# Shaping a minibinder against RecX

The target is the regulatory protein RecX from Aureicoccus marinus, or possibly one domain of it: MTFNRPTYTLEEALKKAENYCAYQERCHQEVRQKLIEMRMIPEAIDHILGHLIAEGYLNEGRFTEQFVLGKFRHKGWGKNRLRQELKQRDISGLAIDRALREIDLEEYQATFHQWVEKLWRQSTGKPQANRLQKLKDGLRYRGWEPEWIYEALGDKMKS

The starting design is a 64-residue minibinder: MESPLEELLEELIKLLEEGKSLKYLRRFVRKKYGDDSPTSQRILFRYLMREIKSDKRYRKYFEE

Co-folded model of the target and the binder:
Amino acid sequence: MTFNRPTYTLEEALKKAENYCAYQERCHQEVRQKLIEMRMIPEAIDHILGHLIAEGYLNEGRFTEQFVLGKFRHKGWGKNRLRQELKQRDISGLAIDRALREIDLEEYQATFHQWVEKLWRQSTGKPQANRLQKLKDGLRYRGWEPEWIYEALGDKMKS
Amino acid sequence: MESPLEELLEELIKLLEEGKSLKYLRRFVRKKYGDDSPTSQRILFRYLMREIKSDKRYRKYFEE
């Protein structure tokens, strides 16, 4: 059985991986998958990953921090959702915990309340029970703390 | 002018020539890349050791 030649030489694959990382922040899982699609063998993949890390093209800590802040600020994801999504990307618990600790506590609380008000306004005109259920579901979906969700629901019930 | 990789390799080789152990180099890399994940640090250290070992001049530091 003759070996199939890889689509790319090691040097070509390295250059493509560099460009892939330069285009946007990547996690290890994304880069590994890209290299698998290029038919690189495991030893070449490990070599390319090491090179990318050494040259600064790839940094799982930097990816994790950017992911956390971006999703938190733009999607309104709380820490439970952020942790779940990062675990799915095979990011270590230590890297996840470090990135989550970088969220400013005051900004975290303010963002929660902003999303409470945003979701509440989206259900304007509906019966109160429907509005409370939509608010609960939206906040749970985004992974906010249950204690905070219950407090927010209680506040809306009293108004 | 030098790439981050070239600078790092030069630092590690200097440490080896000063008599530092491979265990010391592992801690050095781990501290220098402390903002990265443990997974990244492990992959990086293995890569750096292979790069140094590939040069015949430094292979002696990897003999058991």

The site runs along the target's helical stretch from D46 to E55 and takes in H28, the region around E60, and residues from D90 to R98. The binder meets it with the tip of helix 1, the end of helix 2, the following loop and helix 3.

All structures and outcomes here are computed, and none has been tested by experiment. Each round mutates the template, meaning the best design so far, and is compared with it. Residues belong to the binder unless marked as the target's.

## Helix 3 and its neighbours

Problem 1. Is predicted binding impaired by R50->E?

Solution. Not at all; it is enhanced, and this becomes the template. On helix 3, R50 only grazes target H47, and E50 makes no lasting contact. The benefit is probably indirect, since nearby R46 gains a salt bridge with target D46.

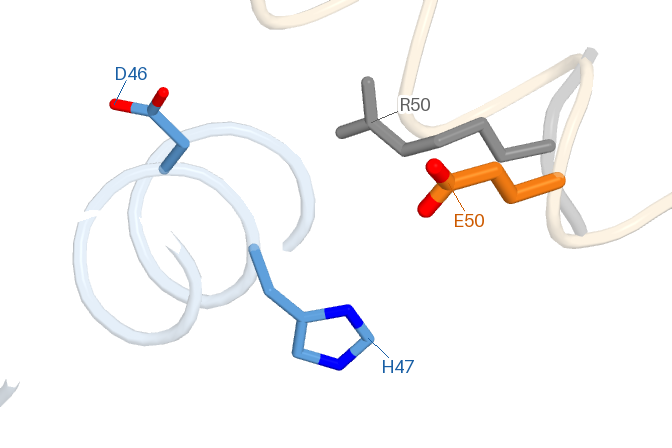
R50->E beside target D46 and H47, with the old side chain gray, the new one orange and target residues blue. Here and below, any dashes link polar atoms that lie close in one sampled model; only those that persist from model to model count as bonds in the text.

Problem 2. Characterise the predicted outcome of Y47->F.

Solution. Binding is expected to be impaired, so Y47 stays. Both rings lie against target H47, G50, H51 and A54, but phenylalanine lacks the hydroxyl that bonds to target H51. In the loop, D35 also loses its backbone hydrogen bond to target S92. Either loss could contribute.

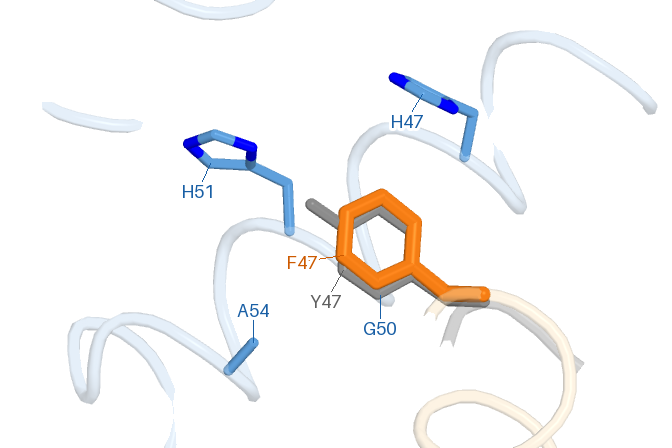
Y47->F with target H47, G50, H51 and A54.

Problem 3. Suppose we introduce D36->E/Y47->H. What happens to binding?

Solution. Predicted binding falls sharply, and the pair is dropped. E36 adds contacts with target N59 and the backbone of target E60, but still sets like charges together. The smaller histidine ring loses target A54 and the hydrogen bond to target H51. This round cannot apportion the blame.

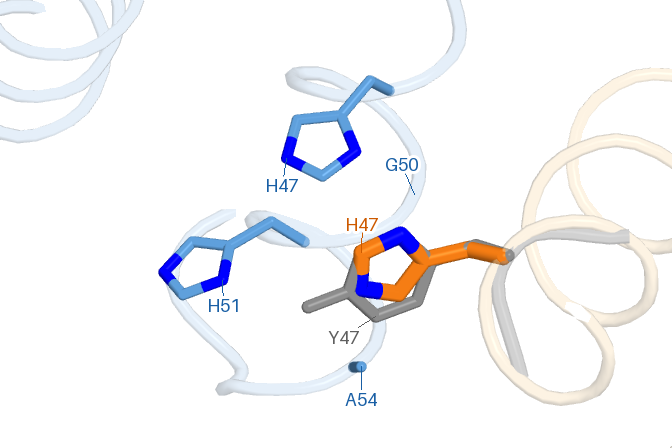
Y47->H with target H47, G50, H51 and A54.

Problem 4. Is the L48->Y variant predicted to bind more strongly or more weakly?

Solution. Much more weakly, so L48 stays. Either side chain merely brushes target A54, yet P4 and L5 lose their packing against target E55. The bulkier ring may displace the tip of helix 1.

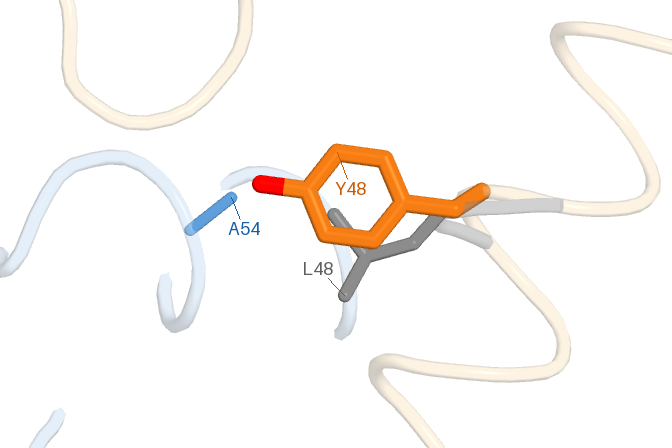
L48->Y near target A54.

## The central loop and its flanking helices

Problem 5. Does Y33->F impair predicted binding?

Solution. No, it is about preserved, and the template stands. Both rings rest on target I53 at the end of helix 2, so the hydroxyl appears dispensable.

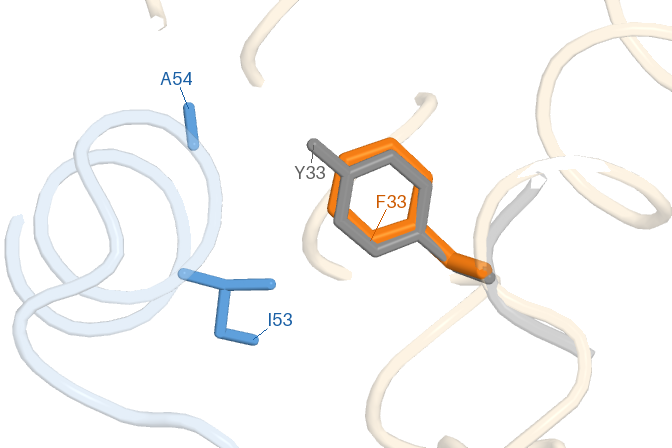
Y33->F with target I53 and A54.

Problem 6. How does R46->W fare?

Solution. Predicted binding is impaired, so R46 stays. Tryptophan trades the salt bridge with target D46 for packing, probably a poor exchange beside a carboxylate. D35 also loses its links to target S92 and R98.

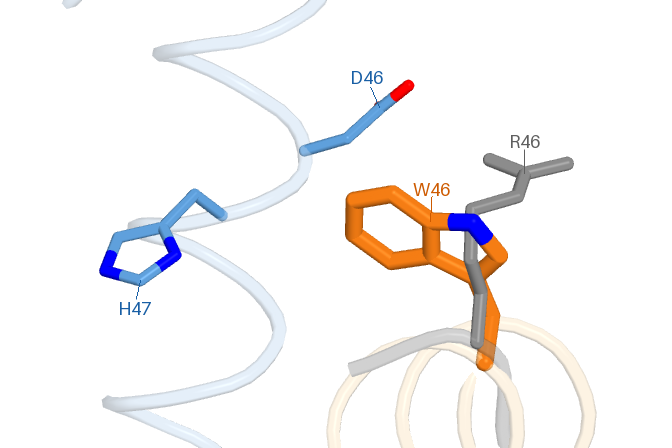
R46->W with target D46 and H47.

Problem 7. What happens if we introduce D35->N/L44->A?

Solution. Modelled binding decreases greatly, and neither is kept. N35 holds on to target S92, but its salt bridge to target R98 becomes a hydrogen bond. L44 covers target I53 and A54, whereas alanine scarcely reaches the former. Lost charge pairing and lost hydrophobic cover are both plausible causes.

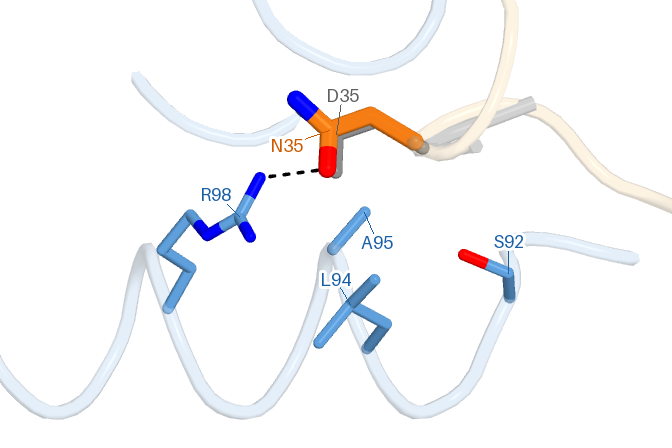
D35->N with target S92, L94, A95 and R98.

Problem 8. Pick the word for predicted binding with L44->F: stronger or weaker?

Solution. Weaker, by a wide margin, so L44 stays. Phenylalanine still touches target I53 and A54, but S3, P4 and L5 all let go of target E55. The space seems too tight for a ring without moving helix 1.

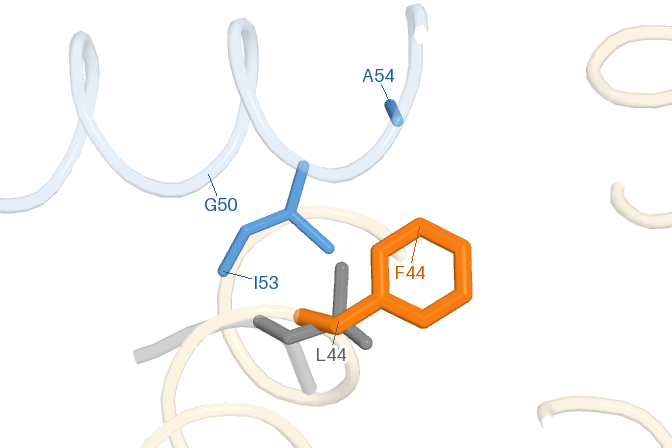
L44->F with target G50, I53 and A54.

Problem 9. Is predicted binding impaired by G34->E/Y47->F?

Solution. No, it is enhanced, and both enter the template. G34 just skims target S92 and L94, while E34 packs against target L94 and forms a salt bridge with target R98. F47 keeps the ring contacts without the hydrogen bond. Since Y47->F alone hurts this same template in round 2, the glutamate probably supplies the gain, even though the R46 salt bridge disappears.

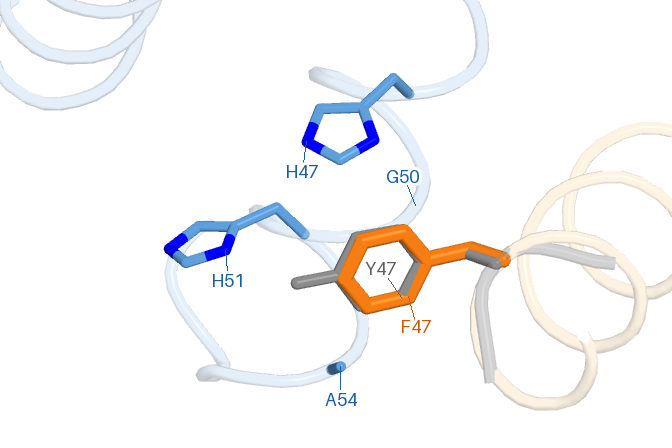
Y47->F with target H47, G50, H51 and A54.

Problem 10. Characterise the outcome of F47->W.

Solution. Predicted binding is severely impaired, so F47 stays. Tryptophan gains hydrogen bonds to target H47 but loses target A54, and P4 leaves target E55. Histidine also misses that alanine in round 3, suggesting that a six-membered ring fits this surface best.

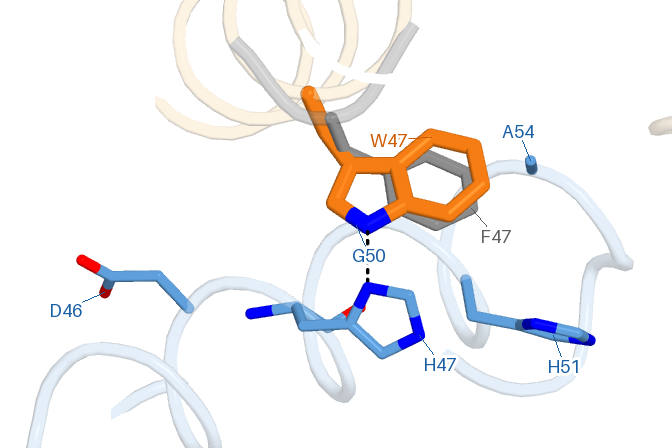
F47->W with target D46, H47, G50, H51 and A54.

Problem 11. Suppose we introduce D36->E alone. What happens?

Solution. Predicted binding stays roughly put, as does the template. The longer acid adds packing on target I53 and E60, but the like charges remain close, and S37 and S40 lose hydrogen bonds to target E60. This hints that Y47->H drives the loss in round 3, although that template differs.

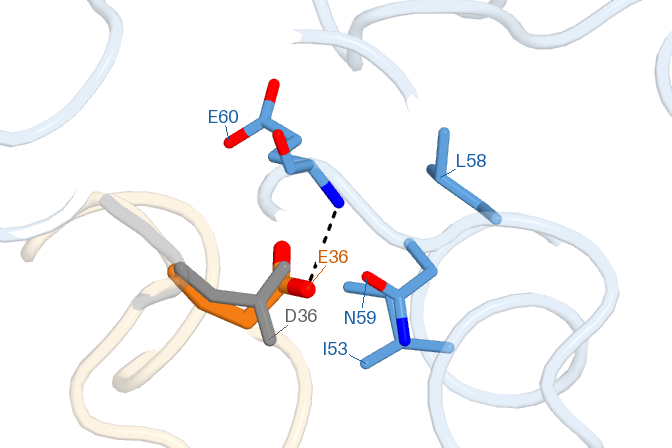
D36->E with target I53, L58, N59 and E60.

Problem 12. Is predicted binding stronger or weaker with S40->L?

Solution. Neither; it is about equal, and S40 stays. Early in helix 3, leucine replaces a hydrogen bond to target E60 with packing against target H28, I53 and E60. S37 loses its bonds to that glutamate too, so gains and losses may cancel.

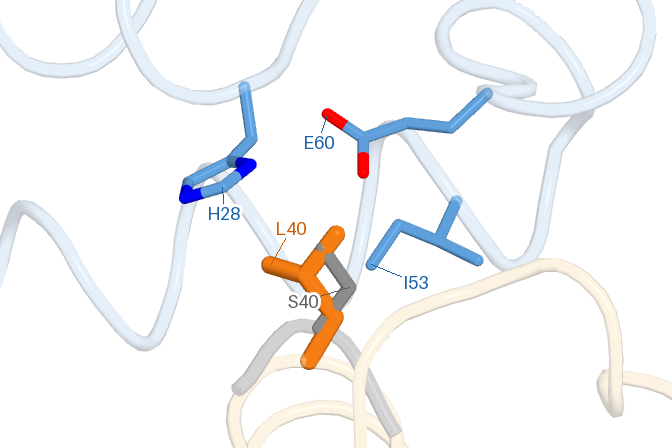
S40->L with target H28, I53 and E60.

## The hydrophobic patch and the surroundings of target E60

Problem 13. Does L5->F/L44->N impair predicted binding?

Solution. Yes, badly, and both leucines stay. In the template, L5 lies on target A54 and E55, and L44 on target I53 and A54. The variant cannot be placed reliably, so its contacts are unknown. Extra bulk at 5 or polarity at 44 could each spoil this patch.

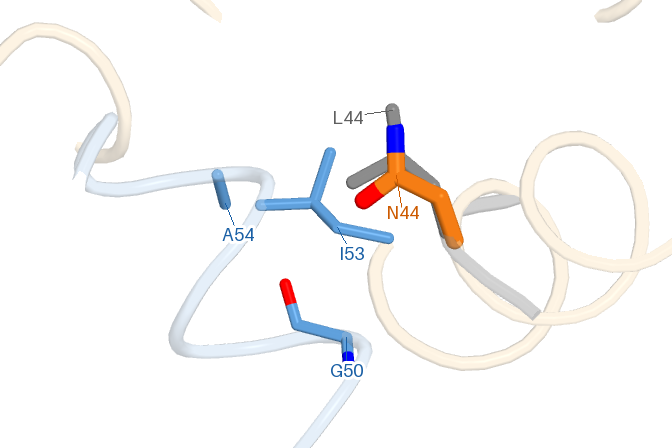
L44->N with target G50, I53 and A54, the variant laid onto the earlier design's pose.

Problem 14. What is the predicted outcome of D36->H?

Solution. Binding is expected to improve, and H36 joins the template. Histidine keeps the hydrogen bond to the backbone of target E60 and packs against target N59 and E60. Unlike either acid, it brings no negative charge to that glutamate, which likely helps. S37 gains a hydrogen bond to target H28, while D35 loses its salt bridge.

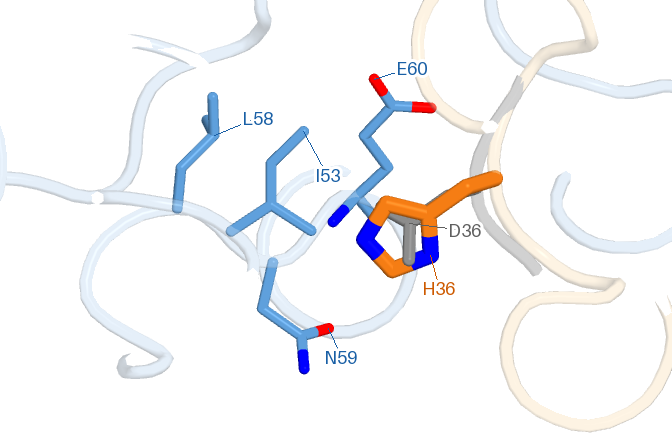
D36->H with target I53, L58, N59 and E60.

Problem 15. What happens if we introduce I43->R/L44->F?

Solution. Computed binding decreases, and the pair is dropped. I43 packs against target D46 and L49, whereas arginine gives this up and sits near the like-charged target R32. F44 adds contact with target G50, but H36 and S37 lose hydrogen bonds. L44->F is already harmful alone in round 8, so the arginine's share is uncertain.

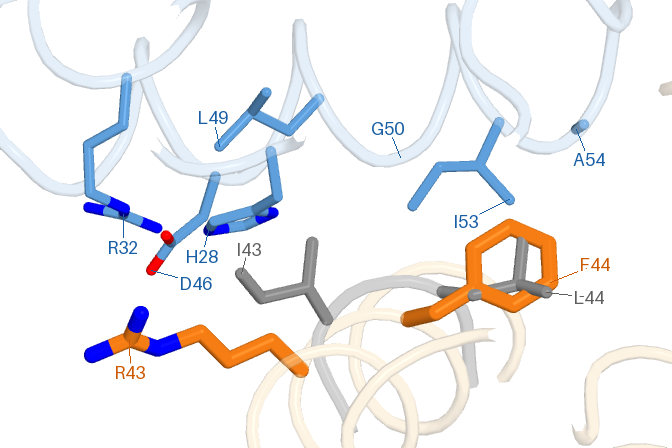
I43->R/L44->F with target H28, R32, D46, L49, G50, I53 and A54.

Problem 16. Stronger or weaker: how is the D35->L variant predicted to bind?

Solution. Far weaker, so D35 stays. The backbone bond to target S92 vanishes, and leucine finds no stable partner. E34 leaves target L94, and H36 leaves target N59 and E60. Leucine has the same backbone groups, so the aspartate side chain may help shape the loop.

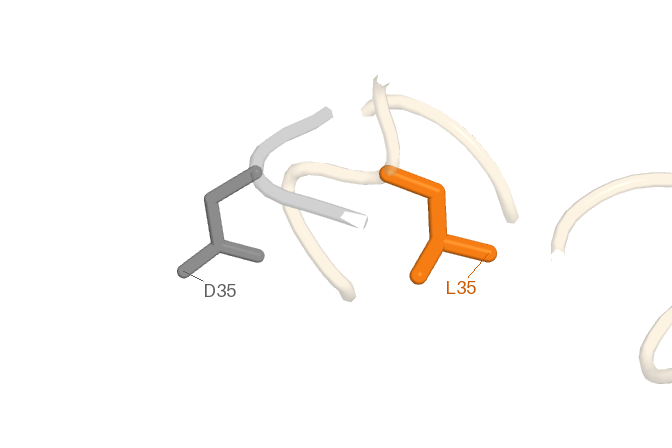
D35->L, with the old binder laid onto the new pose and no target residue close enough to draw.

Problem 17. Is predicted binding impaired by S37->D?

Solution. Yes, and S37 stays. This loop serine hydrogen-bonds to target H28, bonds through its backbone to target E60, and touches target D90. Aspartate loses all this and sits near target E60. Repulsion may shift the loop, since E34 and D35 lose their contacts too.

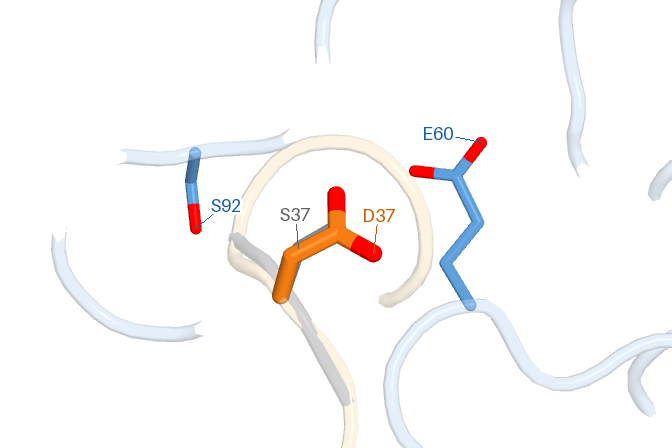
S37->D with target E60 and S92, the old binder laid onto the new pose.

Problem 18. Characterise the outcome of S40->P.

Solution. Predicted binding is impaired, so S40 stays. Proline touches target H28 but drops the bond to target E60, while S37 and T39 lose contacts with that histidine. Leucine forfeits the same bond at little cost, so proline's rigid backbone is the likelier problem.

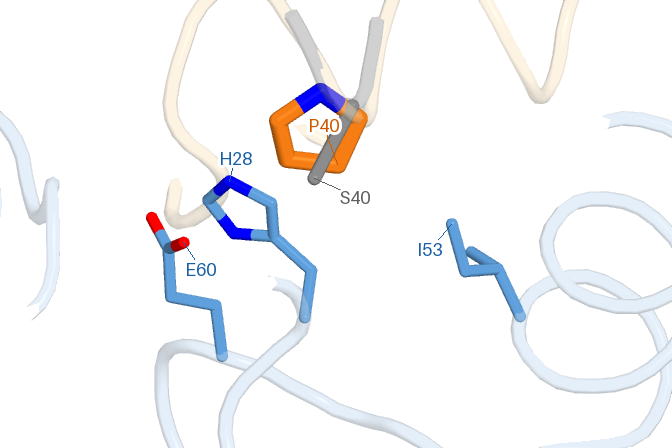
S40->P with target H28, I53 and E60.

Problem 19. Suppose we introduce F47->Y/S54->A. What happens?

Solution. Predicted binding holds about level, and the template stands. Y47 restores the hydrogen bond to target H51, while S37 loses its bond to target H28. Position 54 on helix 3 makes no lasting contact as either residue. The hydroxyl at 47 brings no clear advantage in this combination.

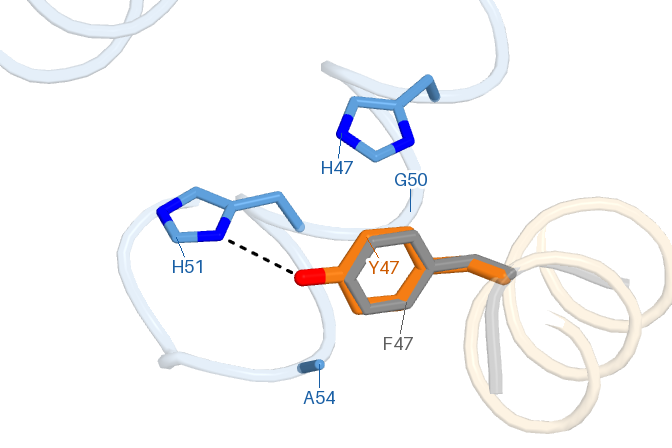
F47->Y with target H47, G50, H51 and A54.

## What this target wants

The best design carries G34->E/D36->H/Y47->F/R50->E. It has a confidently modelled interface and is predicted to bind far better than the start: MESPLEELLEELIKLLEEGKSLKYLRRFVRKKYEDHSPTSQRILFRFLMEEIKSDKRYRKYFEE

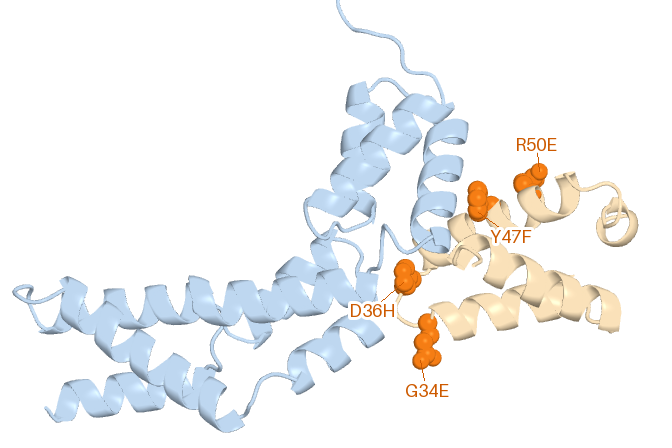
The final complex, with the target pale blue, the binder pale orange and side chains that differ from the start as orange spheres.

The predictions favor a snug hydrophobic cover over target L49 to A54: leucine at 44, phenylalanine or tyrosine at 33 and 47, and I43 and L5 alongside. S3, P4 and L5 should stay against target E55. Extra bulk at 44 or 48, or tryptophan at 47, disturbs that edge and lowers predicted binding.

In the loop, they favor glutamate at 34 facing target R98, aspartate at 35 by target S92, histidine rather than an acid at 36, and serine at 37. Position 40 accepts serine or leucine. Glutamate is preferred to arginine at 50, apparently indirectly. Avoid negative charge beside target E60, leucine at 35, proline at 40 and tryptophan at 46.